# Substitutions in a minibinder against a Bacillota ABC transporter

The starting design is an 83-residue helical minibinder, and its target is an ABC transporter protein from Bacillota. All structures and binding effects described here are computed predictions, and none has been measured.

Target sequence: MIEIKNLNKTFKTEVGTVEALKNINFTVEDGEIYGIIGMSGAGKSTLVRCINMIEKPTSGEVRIDDVDLTKLQDWQLRNIRRDVTMIFQSFNLLMQKNVRDNIELPLKFAGVNKKKSRKTVNELLELVGLGDKASAYPAQLSGGQRQRVAIARALATNPKVLLCDEATSALDPKTTGQILELIRDINKKLGITVVIITHQMSVVQSICDKVAIIDHGEIVERGKVSEIFANPKSEAAKRLVFPERQEAIVASESSETIEVLFNESETTHAPLITSLAQDKGICASIIYASTKSVEGKAFGRIVLEVPNDPKIVDDAVKYLSAAHGVTVTVGSSKYRDDKKPIENNDIGGDANV

Starting design: MHRIRKFVRDYEAGFNQMIADNATLQELVDYFLRKFEEFEDVVEMEREDHPSAEGKKMIQNYYLLFYTIIVEAILKAYLKHNW

The predicted pose of the binder on its target:
Amino acid sequence: MIEIKNLNKTFKTEVGTVEALKNINFTVEDGEIYGIIGMSGAGKSTLVRCINMIEKPTSGEVRIDDVDLTKLQDWQLRNIRRDVTMIFQSFNLLMQKNVRDNIELPLKFAGVNKKKSRKTVNELLELVGLGDKASAYPAQLSGGQRQRVAIARALATNPKVLLCDEATSALDPKTTGQILELIRDINKKLGITVVIITHQMSVVQSICDKVAIIDHGEIVERGKVSEIFANPKSEAAKRLVFPERQEAIVASESSETIEVLFNESETTHAPLITSLAQDKGICASIIYASTKSVEGKAFGRIVLEVPNDPKIVDDAVKYLSAAHGVTVTVGSSKYRDDKKPIENNDIGGDANV
Amino acid sequence: MHRIRKFVRDYEAGFNQMIADNATLQELVDYFLRKFEEFEDVVEMEREDHPSAEGKKMIQNYYLLFYTIIVEAILKAYLKHNW
């Protein structure tokens, strides 16, 4: 179990003190896939450095299995780090060594004999789907294949914790999906705890059980991924869940908008809109919809347009609000902000520190 | 174990200087590979002088340390550039 308690980190610069992390608190349970998400400059890289103690926090605790790493000497920290392994977006393979040699490297330095090391490397290559690539060099591999080698190397010493720092950000969407599926399969098969640091909500939605959203050095929201997606409360979470088109929704003068949020609803938007028309005689048009179904439950957001009649609007709101897992808000102007479509600031790490 | 301890200390100091000089990942890797060849020679001398089970265990701890140092150097250099 990983526990971050009241963690702070400040740096002195030429222009003053920078508070890179401010009172960070969260817990990662054993065998959990936990996401840490935020925009570039939010403090993600500083947090990663503190978790593995490459950077000492200014105050607070980093605990792994009830051991406070902030109180350990360097030789004790190095022992703990054998159980905590990392992979990065830039693959970090030894380009002068073949695939087998890259994966074998941590085993060689751990004193594992050659015969056992060869067996372990072969098993890892099969696990990551590269059984026929042992003699290849990293230059001969695709980006997805290089990342699979990096994952295999990270698993060679049978760690308890895998830290993934933007591990898929250099990959195309299809390859990203394959790597995330591999990480989930490894998590299920080995019971390894996974912490994923990313700026992409799609990554979090794909494999994470829980997430913490970091913004300007603070955790502004945390919890189950399904709950955060269905009802984002912070501006940072809203920008990540609803990246574009929020300000583009404007009703005509003769109509009103109603925003409908689904969180584990047994009713999807189509049946609900149909029943509104059947039961109340209210015909609503869909202006915007971004919904999905997970295990028969609906998640997402729609915007409806109804006649601009206070009685019709009130009747529609009351009817829709009675549905389980549905939250209703009147008016697109309440959702408007001055921000243009969110541009992806996915330059890895914390640009402000 | 004076030889191996001194070698590893000087090896780590070399990385700290390279990181301060904004060395590339490739430069860090090339330094590691060259120093590993030298490290193996130092280890062989220490094996001859310390053949006991305790001596073998100490040498193995220095192997782990030698690898841990490059892992930490790569992490520090990577995060410095994203700082």

The binder's third helix supplies most of the interface. Its early turns join helix 2 around target L105 and F109, its middle passes target R78, R81 and R82, and its far end reaches target R49, I54, M86 and F88. Helix 1 adds a salt bridge from binder E12 to target R78. Each design below alters the current lead, meaning the best binder so far, which is initially the starting design.

Design 1. F32V changes a helix 2 phenylalanine that rests against target L105 and F109. Think of it as a large downgrade to predicted binding. The variant has no reliable placement on the target, probably because valine cannot fill the space of the aromatic ring.

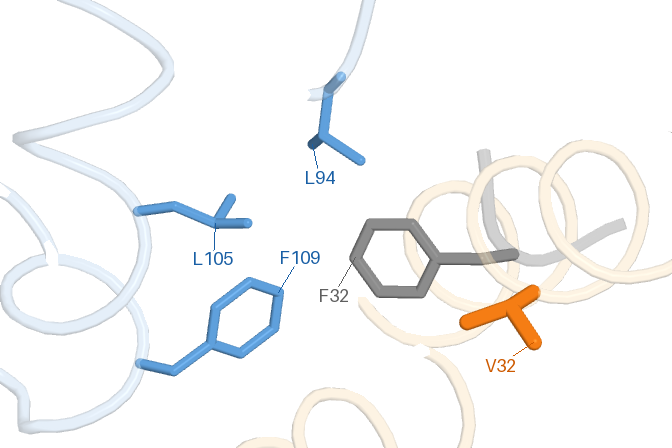
F32V laid onto the earlier design's pose, with the old side chain in gray, the new one in orange and target L94, L105 and F109 in blue. These views use one predicted model apiece and draw its polar contacts as dashes; the discussion ignores those that don't recur across predictions.

Design 2. I69V trims a helix 3 residue that only grazes target R78. Predicted binding goes down against the current lead, and the binder's position becomes uncertain. So faint a contact hardly explains the loss, though isoleucine's shape may matter to the binder's own packing.

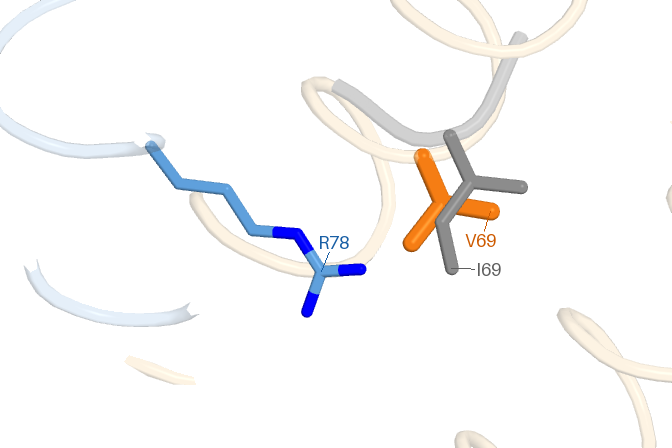
I69V beside target R78.

Design 3. I69Y puts a large aromatic residue at the same spot on the edge of target R78. It is predicted to render the binder much less potent than the current lead. Again no dependable complex emerges. With both a smaller and a larger residue losing ground, the position seems to need a close fit.

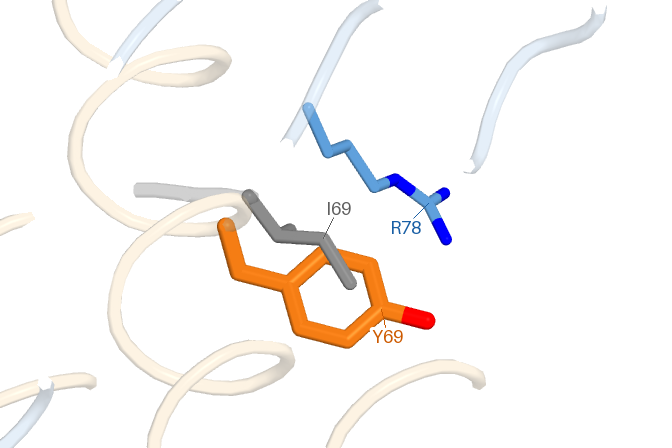
I69Y beside target R78.

Design 4. F36D replaces a helix 2 ring lying against target K108 and F109 with a short acid. Think of it as a downgrade to modelled binding. The binder finds no clear docking position, perhaps because it loses nonpolar cover over target F109.

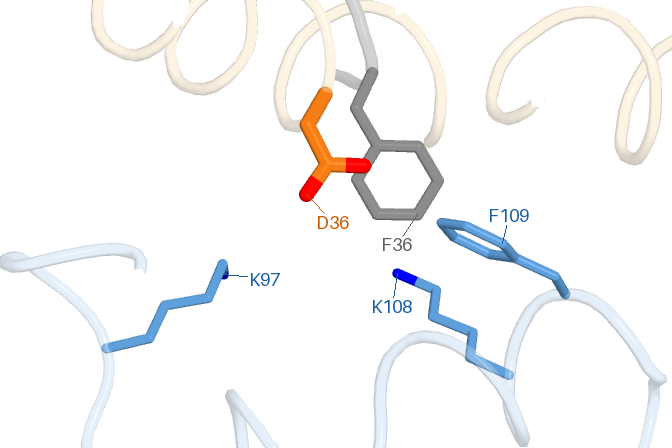
F36D with target K97, K108 and F109.

Design 5. Y63I changes a helix 3 tyrosine that leans on target F109. Computed binding falls far below that of the current lead, and the bound arrangement is unresolved. A branched aliphatic side chain is probably a poor substitute for contact between rings.

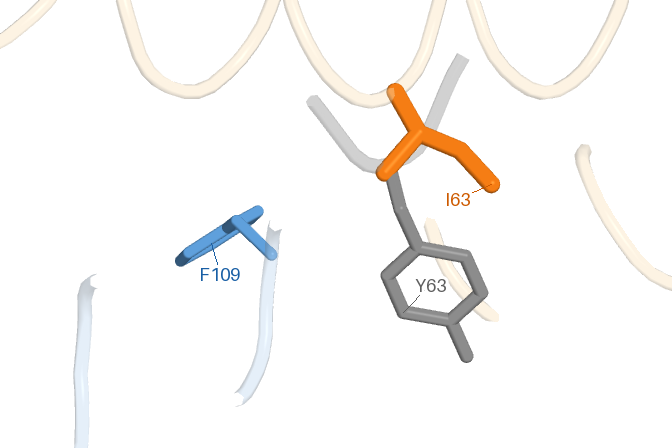
Y63I next to target F109.

Design 6. W83H alters the binder's last residue, which sits in a loop and touches the target's last residue, V353. It is predicted to render the binder far more potent, and this design becomes the current lead. H83 has no consistent partner in this model, while binder Y78 gains a hydrogen bond to target D165 and gives up its packing against Q89. Removing the bulky tryptophan may let the end of helix 3 settle better.

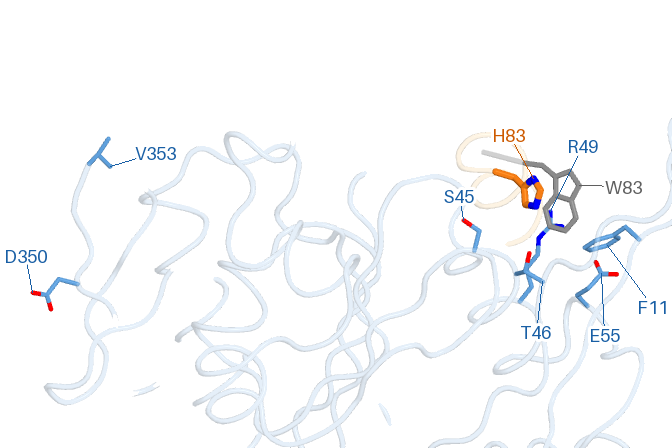
W83H with target residues including S45, R49 and V353.

Design 7. F32I returns to the ring that meets target L105 and F109. Think of it as a large downgrade to expected binding. As with valine, the binder cannot be placed with confidence, which suggests that hydrophobicity is insufficient here without the ring's size and shape.

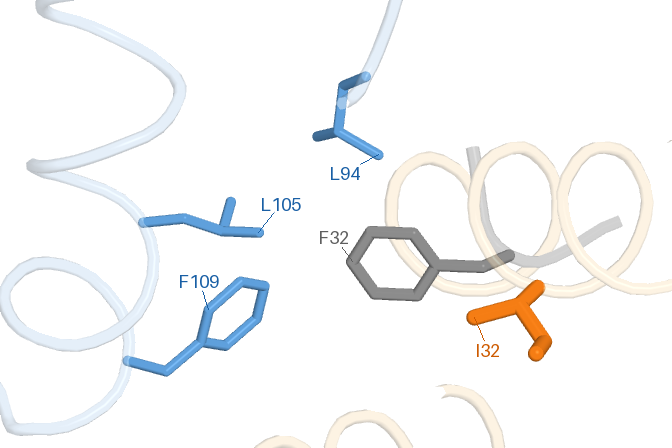
F32I laid onto the earlier design's pose, with target L94, L105 and F109.

Design 8. E40D shortens a helix 2 acid that, in the current lead, just brushes target K108. Predicted binding goes down. D40 keeps no regular contact with the target, although binder Q60 now touches target G111. Aspartate preserves the charge but probably holds it too far from the lysine.

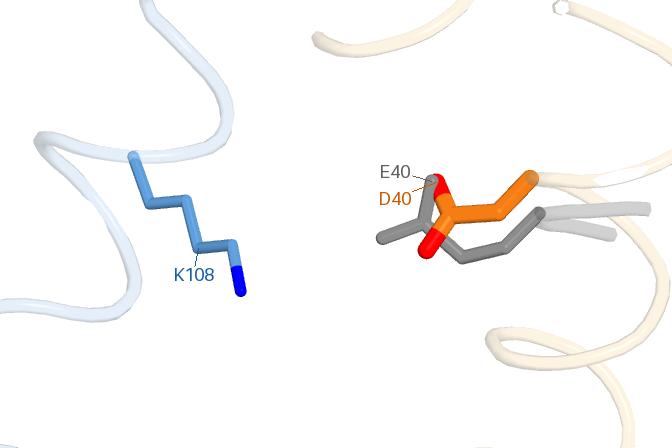
E40D near target K108.

Design 9. F36D+L79F changes both the ring against target K108 and F109 and a helix 3 leucine against target R49. The pair is predicted to leave the binder about as potent as the current lead, and is not carried forward. Binder D36 and E40 form salt bridges with target K108, and F79 spreads over target V48, R49 and M86. These contacts may offset the lost ring. However, the lead has acquired W83H since design 4, so the compensation cannot be assigned to L79F alone.

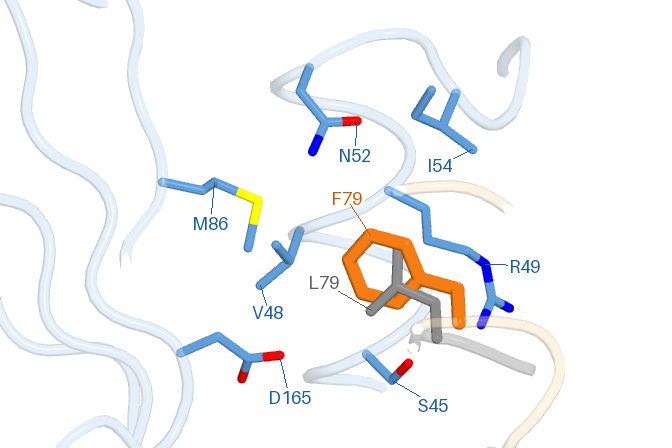
L79F with target residues including V48, R49 and M86.

Design 10. T68L replaces a threonine in the middle of helix 3 that touches target R78. Think of it as an upgrade to predicted binding, and it joins W83H in the current lead. L68 lies against both target R78 and R82, while binder E40 regains its salt bridge to target K108 and binder Y78 reaches target M86. Leucine likely suits the nonpolar stems of the arginines, and it also favors a helix more than threonine does.

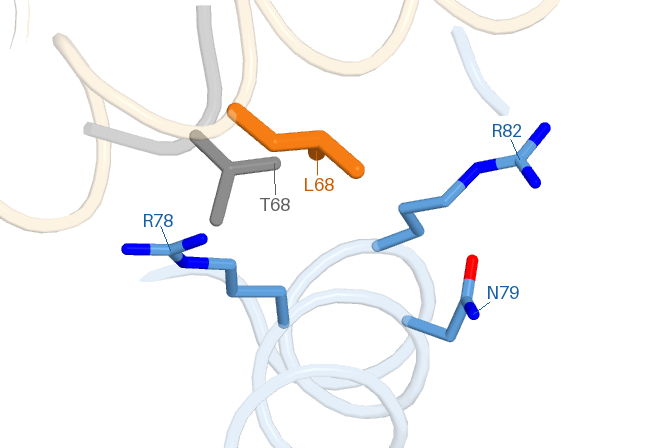
T68L with target R78, N79 and R82.

Design 11. K76M removes the charge from a helix 3 residue lying along target I54. Modelled binding drops sharply against the current lead. Methionine still touches I54, but binder I74 loses target F88, and binder Y78 loses both its contact with target M86 and its hydrogen bond to D165. The local contact does not explain the drop, although the other losses hint that the helix shifts.

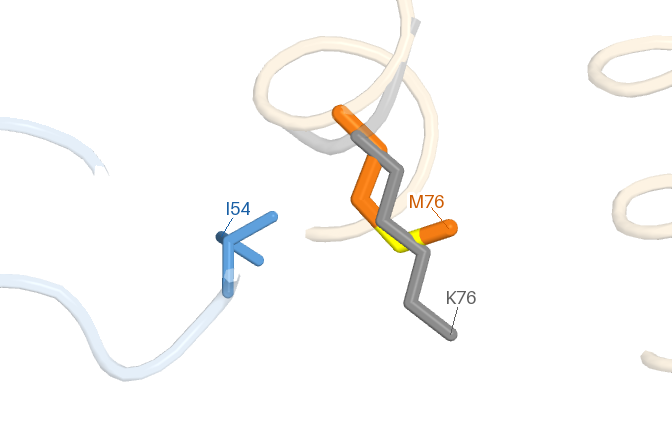
K76M beside target I54.

Design 12. E12K reverses the charge of the helix 1 residue that forms a salt bridge with target R78. It is predicted to render the binder far less potent than the current lead. K12 makes no lasting contact, and binder Y78 loses its hydrogen bond to target D165. The missing salt bridge is the likely cause, possibly compounded by repulsion.

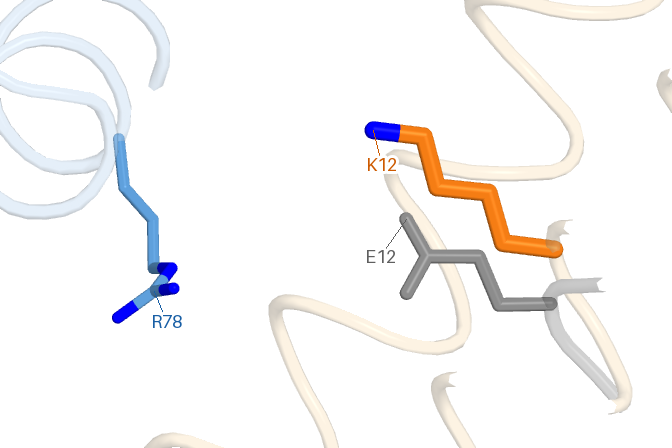
E12K near target R78.

Design 13. E12M gives that same partner of target R78 a neutral side chain. Think of it as a large downgrade to computed binding. Methionine only skims the arginine, and binder Y78 loses contact with target M86. Since a neutral residue also fares badly, the negative charge itself appears to matter.

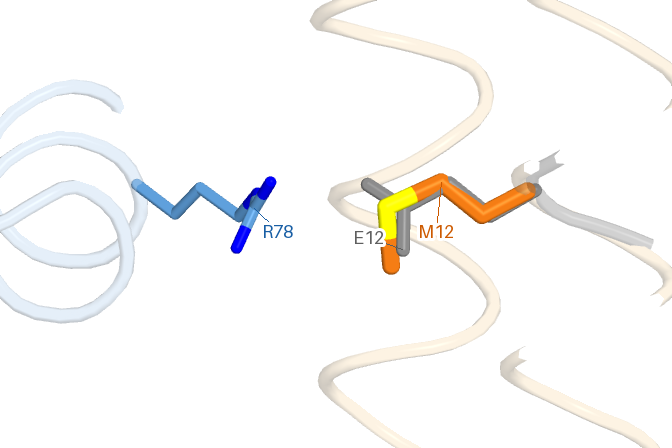
E12M near target R78.

Design 14. Y78D changes a helix 3 tyrosine that touches target M86, F88 and D165 and hydrogen bonds to the last of these. Predicted binding is about flat, so the current lead stays. D78 still touches F88 and forms a salt bridge with target R49, but sits near the like charge of D165. Elsewhere, hydrogen bonds appear to target Q96, F109 and A110, while binder E40 loses its salt bridge and binder L79 its hydrogen bond to R49. The gains and losses plausibly cancel.

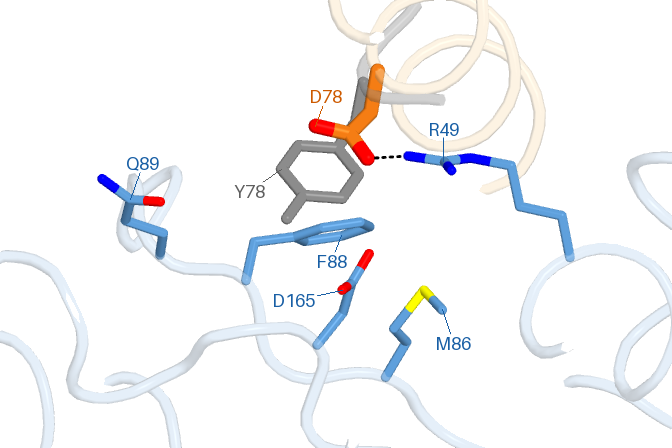
Y78D with target R49, M86, F88, Q89 and D165.

Design 15. E72F replaces the helix 3 glutamate that forms salt bridges with target R78 and R81. It is expected to render the binder much less potent than the current lead. No trustworthy bound structure results, probably because a nonpolar ring cannot balance the two positive charges as the acid does.

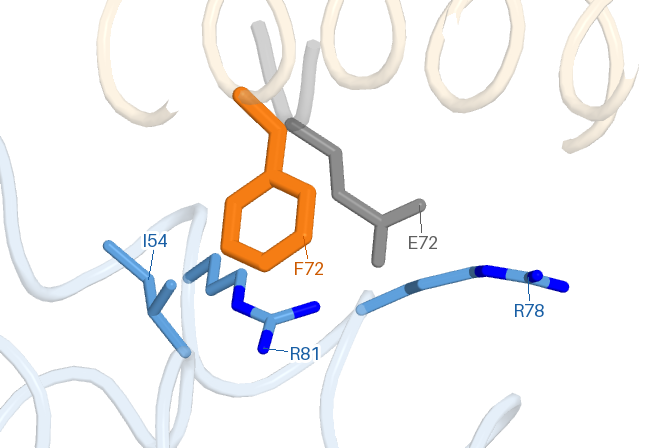
E72F with target I54, R78 and R81.

Design 16. V29K+I70Y changes a helix 2 valine resting on target L94 and a helix 3 isoleucine with no regular target partner. Think of the pair as an upgrade to predicted binding, and both substitutions enter the current lead. K29 keeps the L94 contact and hydrogen bonds to the backbone of target L93, while Y70 lightly touches target N92 and L94. Binder E40 loses its salt bridge, and binder Y78 its bond to the backbone of target D165. Lysine's nonpolar stem and polar tip may suit this loop, but neither substitution is tested alone, so the credit belongs to the pair.

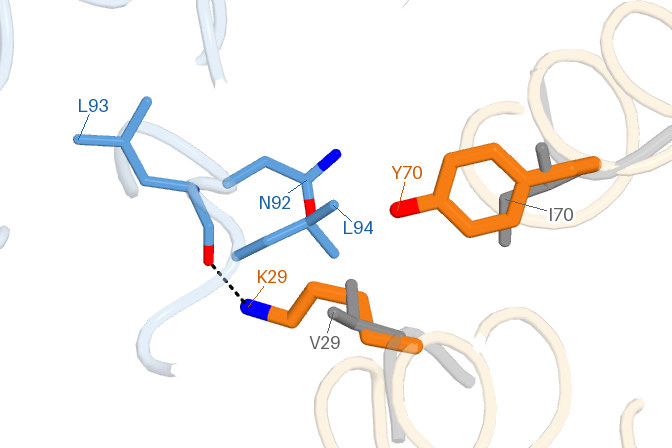
V29K+I70Y with target N92, L93 and L94.

Design 17. L75Q puts an amide in place of a helix 3 leucine nestled among target N52, I54, M86 and F88. Computed binding is roughly level with the current lead, which keeps its leucine. Q75 hydrogen bonds to N52 and retains the other contacts. Binder Y78 regains its bond to the backbone of target D165, and binder H83 touches target R49. The new hydrogen bonds may repay the cost of placing a polar group in a largely nonpolar site.

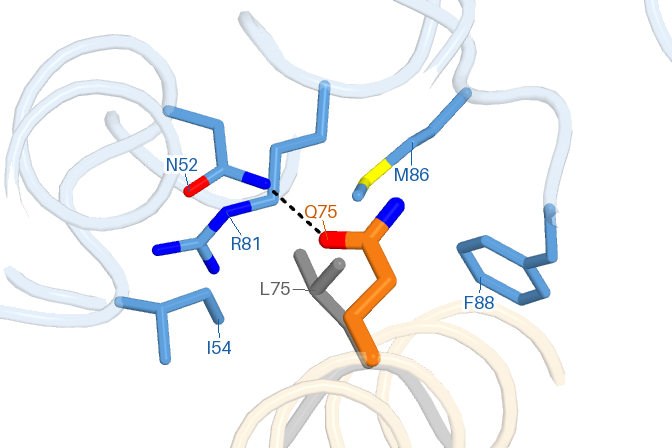
L75Q with target N52, I54, R81, M86 and F88.

The best of the series is design 16, which carries V29K+T68L+I70Y+W83H. It is predicted to bind far better than the starting design, and its interface is modelled with confidence.

Final design: MHRIRKFVRDYEAGFNQMIADNATLQELKDYFLRKFEEFEDVVEMEREDHPSAEGKKMIQNYYLLFYLIYVEAILKAYLKHNH

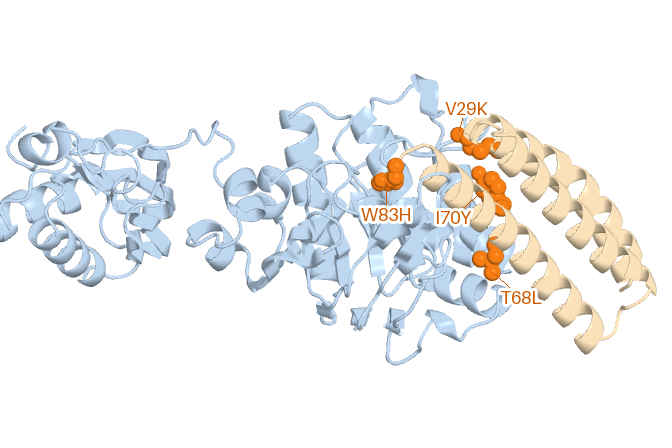
The whole final complex, with the target in pale blue, the binder in pale orange and the side chains that differ from the start as orange spheres.

Around target L105 and F109, the predictions favor aromatic side chains, especially binder F32 and Y63, where branched aliphatic residues are very costly. Binder F36, F66 and Y67 complete that cluster, although F66 and Y67 are untested and F36D is tolerated in a design that also has L79F and W83H. At target R78, R81 and R82, the predictions favor acids at binder positions 12 and 72 to pair with the charges, and leucine at 68 to lie along the stems. Beside target L93 and L94, they favor binder K29 and Y70 together.

At the binder's far end, histidine is preferred to tryptophan at 83, and in the final model it touches target S45 and hydrogen bonds to D165. Binder positions 75 and 78 cover target M86 and F88, yet each accepts a polar substitution that finds a partner. The predictions argue against removing the charge at binder positions 12, 72 or 76, shortening E40, or resizing I69, even though I69 hardly meets the target.